Mutating a nanobody against a bacterial NifU C-terminal domain

The target is a bacterial NIF system FeS cluster assembly NifU C-terminal domain-containing protein.

Target sequence: MEPYDLLEACKKAISEYVEPSLQMDGGRIEVAGLDGKILQVRLLGTCGSCPSAVRAVLFGIEEELRKHLPEIDFVEAIP

Starting nanobody binder, numbered sequentially along the chain: DVQLQASGGGSVQAGGSLRLSCVASQNLDDDYGIGWYRQVPGSQRERVALIRNGRINYAGSVEGRFTISRDNAKNSIYLQMNNLKPEDSAVYYCRASLLVPYWGQGTQVTVSS

Backbone model:
Amino acid sequence: MEPYDLLEACKKAISEYVEPSLQMDGGRIEVAGLDGKILQVRLLGTCGSCPSAVRAVLFGIEEELRKHLPEIDFVEAIP
Amino acid sequence: DVQLQASGGGSVQAGGSLRLSCVASQNLDDDYGIGWYRQVPGSQRERVALIRNGRINYAGSVEGRFTISRDNAKNSIYLQMNNLKPEDSAVYYCRASLLVPYWGQGTQVTVSS
Repeated sequence: MEPYDLLEACKKAISEYVEPSLQMDGGRIEVAGLDGKILQVRLLGTCGSCPSAVRAVLFGIEEELRKHLPEIDFVEAIP
Repeated sequence: DVQLQASGGGSVQAGGSLRLSCVASQNLDDDYGIGWYRQVPGSQRERVALIRNGRINYAGSVEGRFTISRDNAKNSIYLQMNNLKPEDSAVYYCRASLLVPYWGQGTQVTVSS
């Protein structure tokens, strides 16, 4: 099997399927890295100050990403 | 704030086993990424094992030898470490994270050849 660049695939999927919806609410997402099958992201911009709202956004990102890249185990927010 | 208490470290011969425990100060739902990291002096902490929403991820160097498990009734996570190697010697930290990471105190694991 040809070598597969999972990090680049994640960046592409984030840009294509996640970022547009996030930007509608004034949020931004930065791909910070990939640790095995754990994608590390930084959530930026205006999102609610409520941890529950940010939690729902992160869960939505993880679910959307897994639809396109089922080999990803988790999406983790970093500061 | 979540406080984490790690225990179970010690010294063993290569090929031996240890079981680490980590108790959380409060009930953490399954959306928390909970797991174990380890660190040798002069290096960054490296992920050993992580569990979230029933999915488990292991570092390649420990897969097949280590097993992470979670007991929600006891607010605890465990790391069963089998077939230990000198390379596994490190301070092991438990970690819980949803948005902000919370770290336990380290517990030393030392594996003699």

All structures described here, and all gains, losses and neutral effects, are computed rather than measured.

The first trial combines L50W and N57Y in the binder's CDR2, and the predicted effect on affinity is beneficial. Trp50 rests on the target's Ile38 and Phe74, as leucine did. Tyr57 keeps Ile38 but gives up asparagine's contact with Phe74 and hydrogen bond to Asp73. Elsewhere, the binder's Asp31 and Arg52 reach the target's Phe59, and framework Arg47 pairs with Glu76. Larger rings may cover the hydrophobic strand surface better, though neither mutation can be credited alone. Both are carried forward in the incumbent, the best design so far.

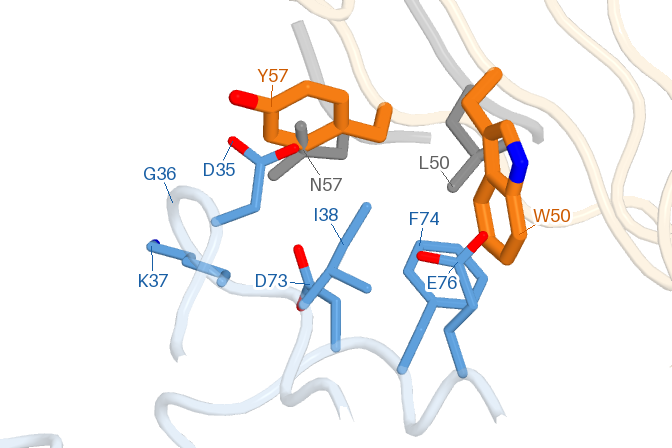
L50W and N57Y beside the target's Ile38, Asp73 and Phe74, with old side chains in gray, new ones in orange and target residues in blue. Only one of the repeated predictions is pictured each time, with dashes for its possible hydrogen bonds; some don't hold up in repeat predictions, and the text doesn't count them.

Compared with the incumbent, the binder carrying I56T shows a predicted gain in affinity. Either residue at this CDR2 position only grazes the target's Phe74, so its own contacts do not explain the gain. The neighboring Tyr57 now meets the target's Gly36, perhaps through a small shift of the loop. Thr56 is retained.

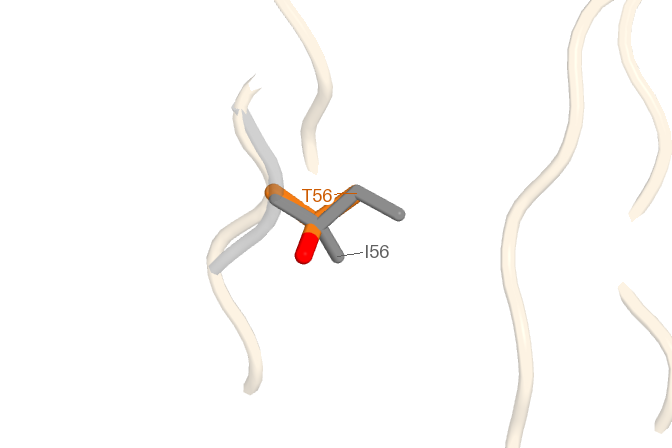
I56T, with no target residue close enough to be drawn.

With N53R in CDR2 and L98I in CDR3, modelled binding surpasses that of the incumbent. Arg53 lies against the target's Phe59, which asparagine scarcely reached, while Ile98 keeps leucine's contact with the target's Arg55. The binder's Leu99 gains Ala77 and Ile78, and its Tyr57 leaves Gly36. The added packing could account for the improvement, and both mutations are kept.

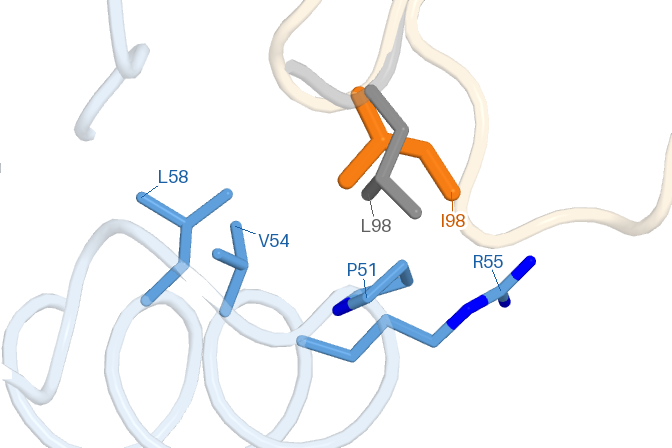
L98I near the target's Pro51, Val54, Arg55 and Leu58.

In silico, the R53V variant's affinity declines sharply relative to the incumbent. Arginine's contact with the target's Phe59 is removed, and no reliable complex emerges. Since asparagine served here with little contact, the fault may lie in how a branched, nonpolar residue suits the loop. Arg53 stays.

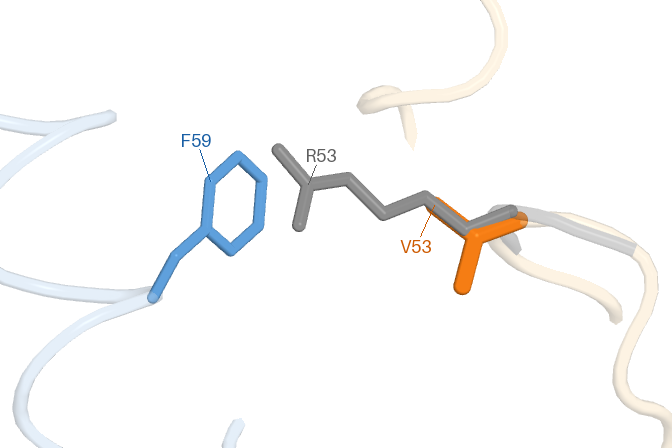
R53V beside the target's Phe59.

If the binder undergoes R52H and I98T, its complex is expected to form far less readily. In the incumbent, Arg52 packs against the target's Phe59, forms a salt bridge with Glu62 and hydrogen-bonds to the Val75 backbone, while Ile98 leans on the target's Arg55. The variant cannot be placed with confidence. Histidine lacks arginine's reach and dependable charge, and threonine offers less nonpolar surface, so either could be responsible. Both are discarded.

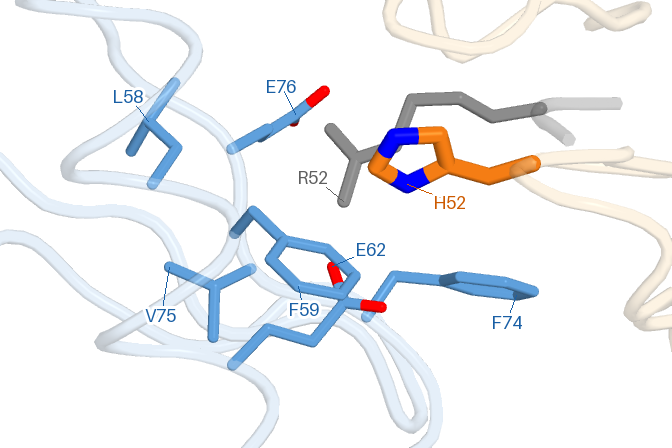
R52H among the target's Phe59, Glu62, Phe74 and Val75.

If W50L and I98L are introduced, the computed verdict for binding is impairment. The restored leucines keep the same target partners, Ile38 and Phe74 for position 50 and Arg55 for position 98. However, the binder's Leu99 loses Ala77 and Ile78, although its Tyr57 picks up Lys37. A smaller side chain at 50 or a differently seated CDR3 could explain the decline, and the incumbent stands.

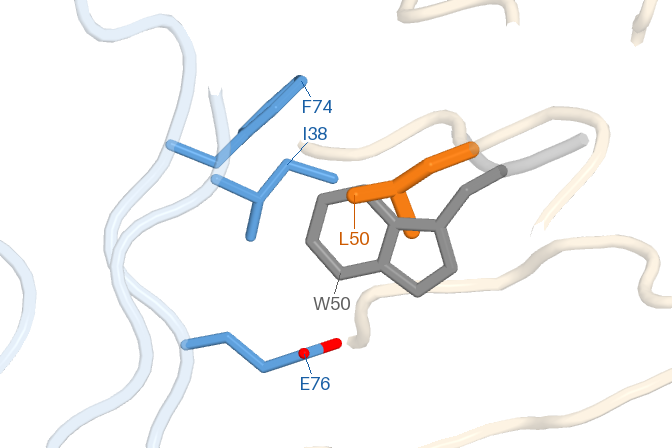
W50L near the target's Ile38, Phe74 and Glu76.

The next trial joins I34M in CDR1 with S97Y and P101E in CDR3, and the predicted effect on affinity is strongly beneficial. Where serine only brushed the target's Glu76, Tyr97 packs against Glu76 and Ala77 and hydrogen-bonds to the Ala77 backbone. Neither Met34 nor Glu101 holds a steady target contact. The binder's Arg55 gains a salt bridge with Glu62 and packing against Arg66, while its Arg52 loses the Val75 bond, Arg53 leaves Phe59 and Arg95 parts from Glu76. Tyr97 is the most visible candidate for the gain, but the trial does not isolate it. All three mutations enter the incumbent.

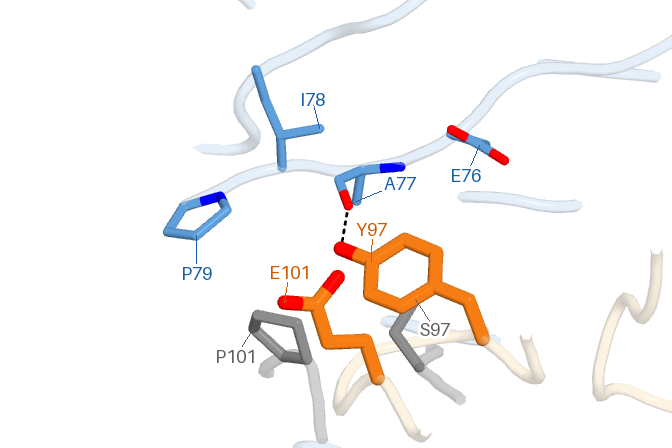
S97Y and P101E along the target's Glu76, Ala77, Ile78 and Pro79.

Relative to this new incumbent, the binder carrying W50V and R55Y shows a large predicted loss of affinity. The binder's Arg55 had formed salt bridges with the target's Glu62 and Glu63 and packed against Arg66, Asp73 and Phe74. Tyrosine cannot supply that charge, and valine probably covers less of Ile38 and Phe74 than tryptophan. No dependable binding mode is found, and the pair is rejected.

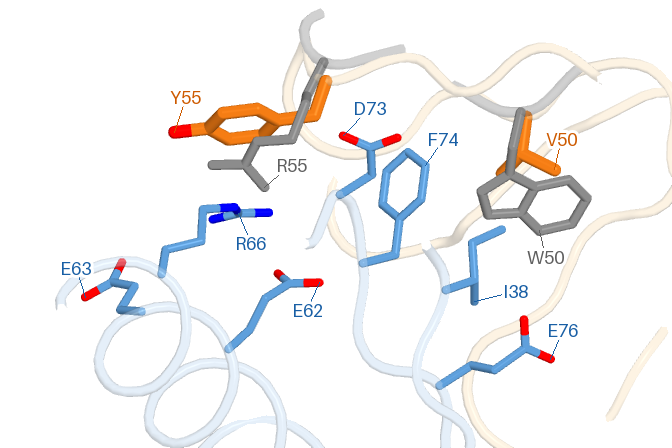
W50V and R55Y facing the target's Ile38, Glu62, Glu63, Arg66 and Phe74.

Modelled binding by the variant with Y57S and Y97K trails that of the incumbent. Tyr57 had come to span the target's Gly36, Lys37, Ile38, Asp73 and Phe74, whereas serine keeps only the last two and adds a hydrogen bond to Asp73. Lys97 retains the Glu76 contact and the Ala77 backbone bond, but no longer packs on Ala77 and forms no salt bridge. The binder's Leu99 also leaves Pro51. Reduced packing seems to outweigh the polar gains, and neither mutation is kept.

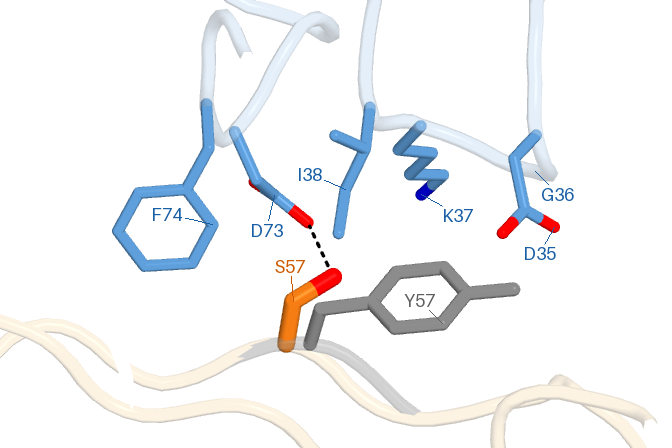
Y57S near the target's Gly36, Lys37, Ile38, Asp73 and Phe74.

In silico, affinity with R55E falls far below that of the incumbent. The binder's new glutamate pairs with the target's Arg66 and still touches Phe74, but the salt bridges to Glu62 and Glu63 are gone. Although Arg66 had been an unfavorable neighbor for arginine, the surrounding patch, including Asp73, is mainly acidic and probably repels a negative charge. Arginine is retained.

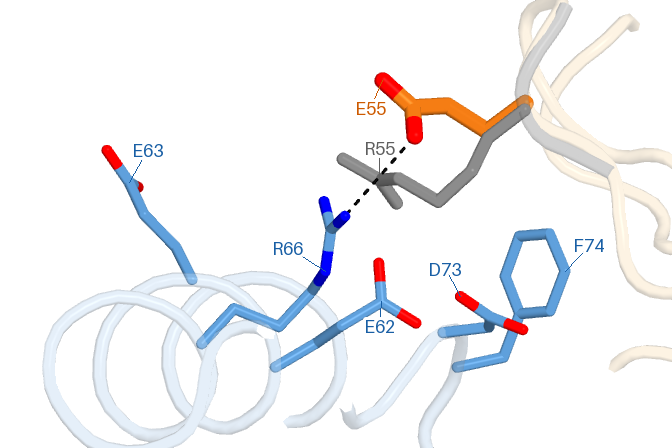
R55E among the target's Glu62, Glu63, Arg66, Asp73 and Phe74.

With R55Q, T56I and L99M, the complex is expected to form much less readily. The model yields no trustworthy arrangement. Glutamine removes the charge facing the target's Glu62 and Glu63, isoleucine undoes the earlier gain at 56, and methionine replaces the leucine resting on the target's Pro51 and Val54. The result fits a need for the binder's Arg55 without proving it, and the incumbent is unchanged.

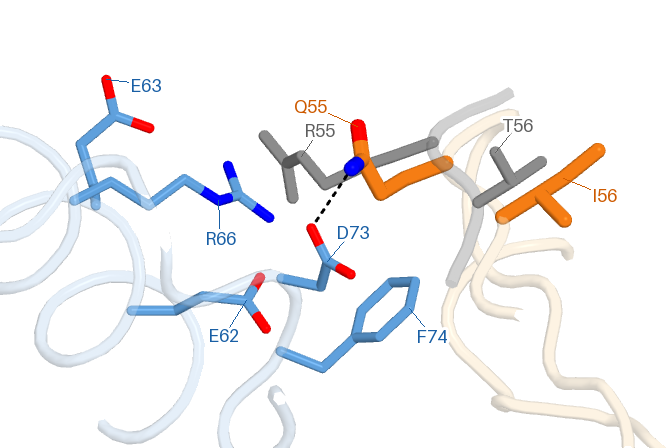
R55Q and T56I near the target's Glu62, Glu63, Arg66 and Asp73.

If W50L, Y57S and Y97A are introduced, the computed verdict is severe impairment. Leu50 still meets the target's Ile38 and Phe74, and Ser57 bonds to Asp73, but Ala97 has no lasting contact. In CDR3, Ile98 also loses the target's Phe59 and Leu99 loses Pro51. Removing three aromatic side chains apparently costs more than the recovered polar contacts of the binder's Arg52 and Arg95 repay. The variant is set aside.

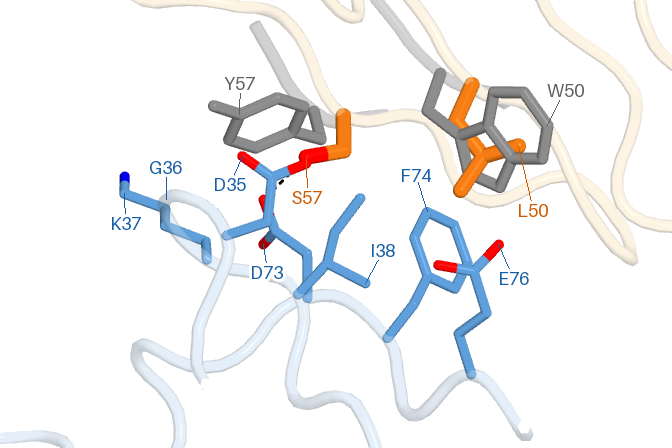
W50L and Y57S beside the target's Ile38, Asp73, Phe74 and Glu76.

For Y57S alone, essentially no effect on affinity is expected. Serine gives up the target's Gly36 and Lys37, keeps Ile38, Asp73 and Phe74, and hydrogen-bonds to Asp73, which may offset the missing ring. The earlier losses involving Y57S therefore point toward its companions, Y97K in one case and W50L with Y97A in the other. The incumbent keeps Tyr57.

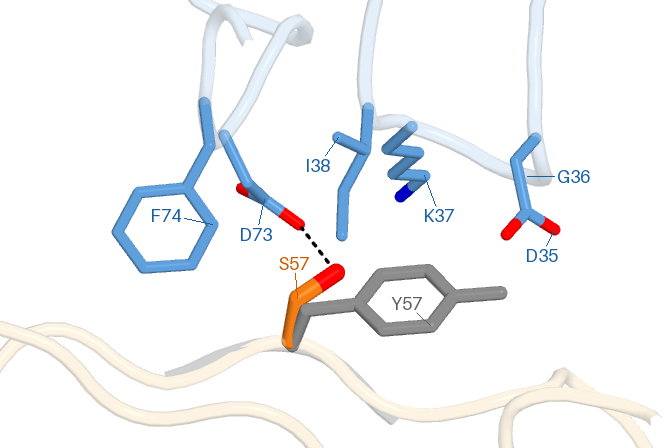
Y57S alongside the target's Ile38, Asp73 and Phe74.

Compared with the incumbent, the binder carrying W50I, R55K and Y97W shows a steep loss of predicted affinity. No credible complex is obtained, although each mutation preserves a broad chemical class. Isoleucine is smaller over the target's Ile38 and Phe74, lysine may bridge Glu62 and Glu63 less well than arginine's broad guanidinium group, and tryptophan may fit poorly against Ala77. These possibilities cannot be separated, and all three mutations are dropped.

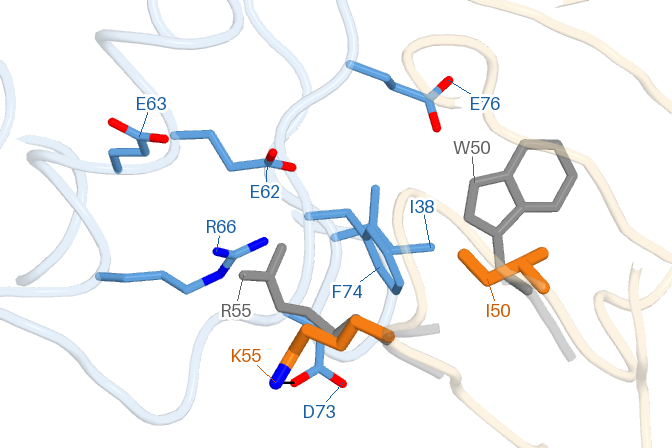
W50I and R55K near the target's Ile38, Glu62, Glu63 and Phe74.

With W50L, Y57N and Y97S, modelled binding lags far behind that of the incumbent. These reversions leave Leu50 on the target's Ile38 and Phe74 and restore the bond from Asn57 to Asp73. Ser97, however, holds no steady contact, and the binder's Leu99 slips off Pro51. As a small polar residue is tolerated at 57, the loss more likely arises at 50, 97 or both. The incumbent remains.

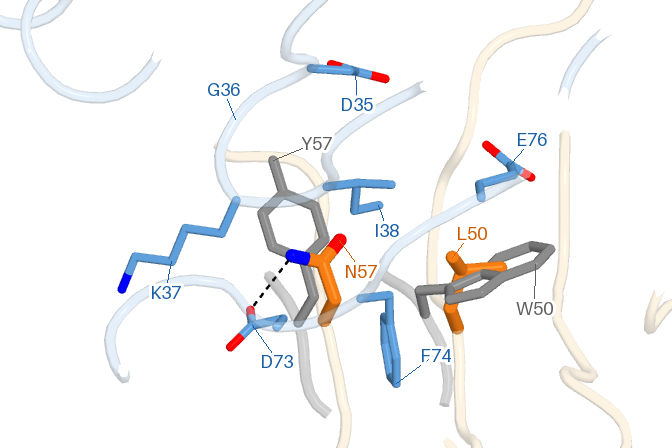
W50L and Y57N by the target's Ile38, Asp73, Phe74 and Glu76.

In silico, the variant with Y57N, Y97N and I98L declines greatly in affinity relative to the incumbent. Asn57 bonds to the target's Asp73, and Leu98 keeps isoleucine's contacts with the target's Arg55 and Phe59. Asn97 preserves the Ala77 backbone bond but none of tyrosine's packing, and the binder's Arg55 loses its salt bridge with Glu62. Trp50 is intact here, and the result suggests that a hydrogen bond at 97 does not replace the ring, though the other mutations may contribute. None is adopted.

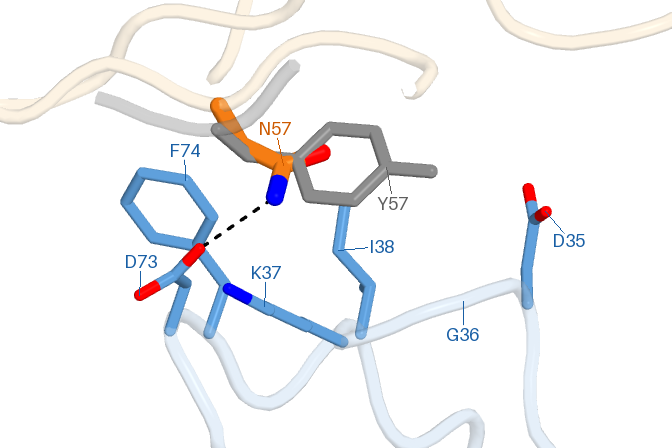
Y57N near the target's Gly36, Ile38, Asp73 and Phe74.

If the binder undergoes D29N, I51V and R52N, its complex is predicted to form far less readily. Asp29 in CDR1 had paired with the target's Arg55, and Arg52 had paired with Glu62 while packing on Phe59 and Phe74. Ile51 made only glancing contact with Phe74. Neutralizing both charged residues plausibly explains why no convincing complex is found. The mutations are rejected.

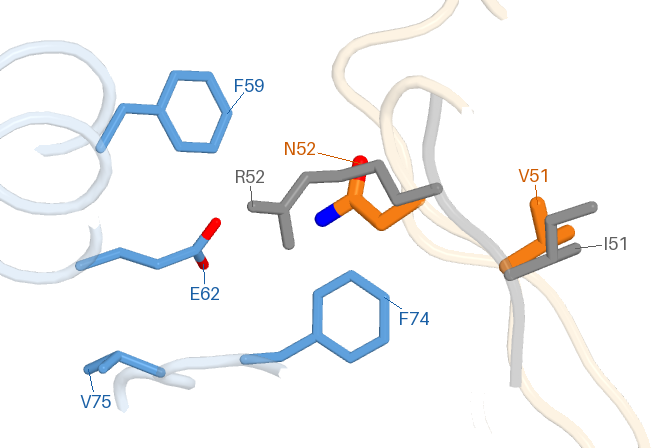
I51V and R52N near the target's Phe59, Glu62, Phe74 and Val75.

If W50F and Y97E are introduced, the computed verdict is pronounced impairment. The variant has no reliable placement on the target. Phenylalanine offers Ile38 and Phe74 a smaller ring, while glutamate removes tyrosine's packing and would bring a like charge toward the target's Glu76. Repulsion is a reasonable but unisolated explanation, and the incumbent is kept.

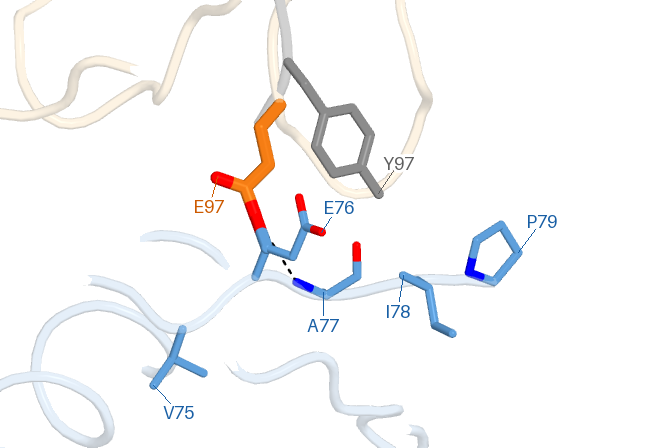
Y97E beside the target's Glu76, Ala77 and Ile78.

The best design overall is thus the one from the seventh trial, carrying I34M, L50W, N53R, I56T, N57Y, S97Y, L98I and P101E. Its interface is modelled with confidence, and its predicted binding far exceeds that of the starting nanobody.

Final sequence: DVQLQASGGGSVQAGGSLRLSCVASQNLDDDYGMGWYRQVPGSQRERVAWIRRGRTYYAGSVEGRFTISRDNAKNSIYLQMNNLKPEDSAVYYCRAYILVEYWGQGTQVTVSS

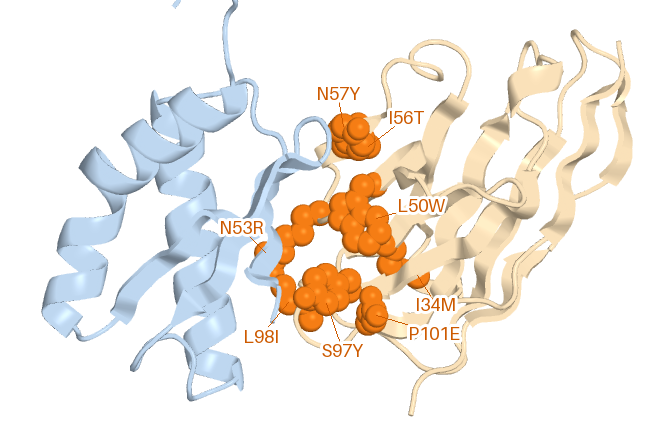
The whole final complex, with the target in pale blue, the binder in pale orange and side chains that differ from the start as orange spheres.

Against this target, the predictions favor aromatic packing on the strands and complementary charges on the helix. On the strands, they favor the binder's Trp50 over Ile38 and Phe74 and its Tyr97 against Glu76 and Ala77, although neither is tested alone. Framework Arg47 pairs with Asp35 and Glu76 nearby. On the helix, the binder's Arg52 and Arg55 meet the acidic patch of Glu62 and Glu63, while its Asp29 and Asp31 pair with the target's Arg55. The hydrophobic Ile98 and Leu99 of CDR3 cover the target's Pro51, Val54, Arg55 and Phe59. Away from these contacts, threonine is preferred to isoleucine at binder position 56, and position 57 accepts either tyrosine or serine.

The clearest changes to avoid in the binder are glutamate at 55 and valine at 53, each very costly by itself in the predictions. Every combination that replaces Arg52, Arg55, Trp50 or Tyr97 also fares worse, even with chemically similar residues. The salt bridge from the binder's Arg95 to Glu76 returns in several variants predicted to bind less well, so recovering it does not appear to make up for lost packing or a mismatched charge.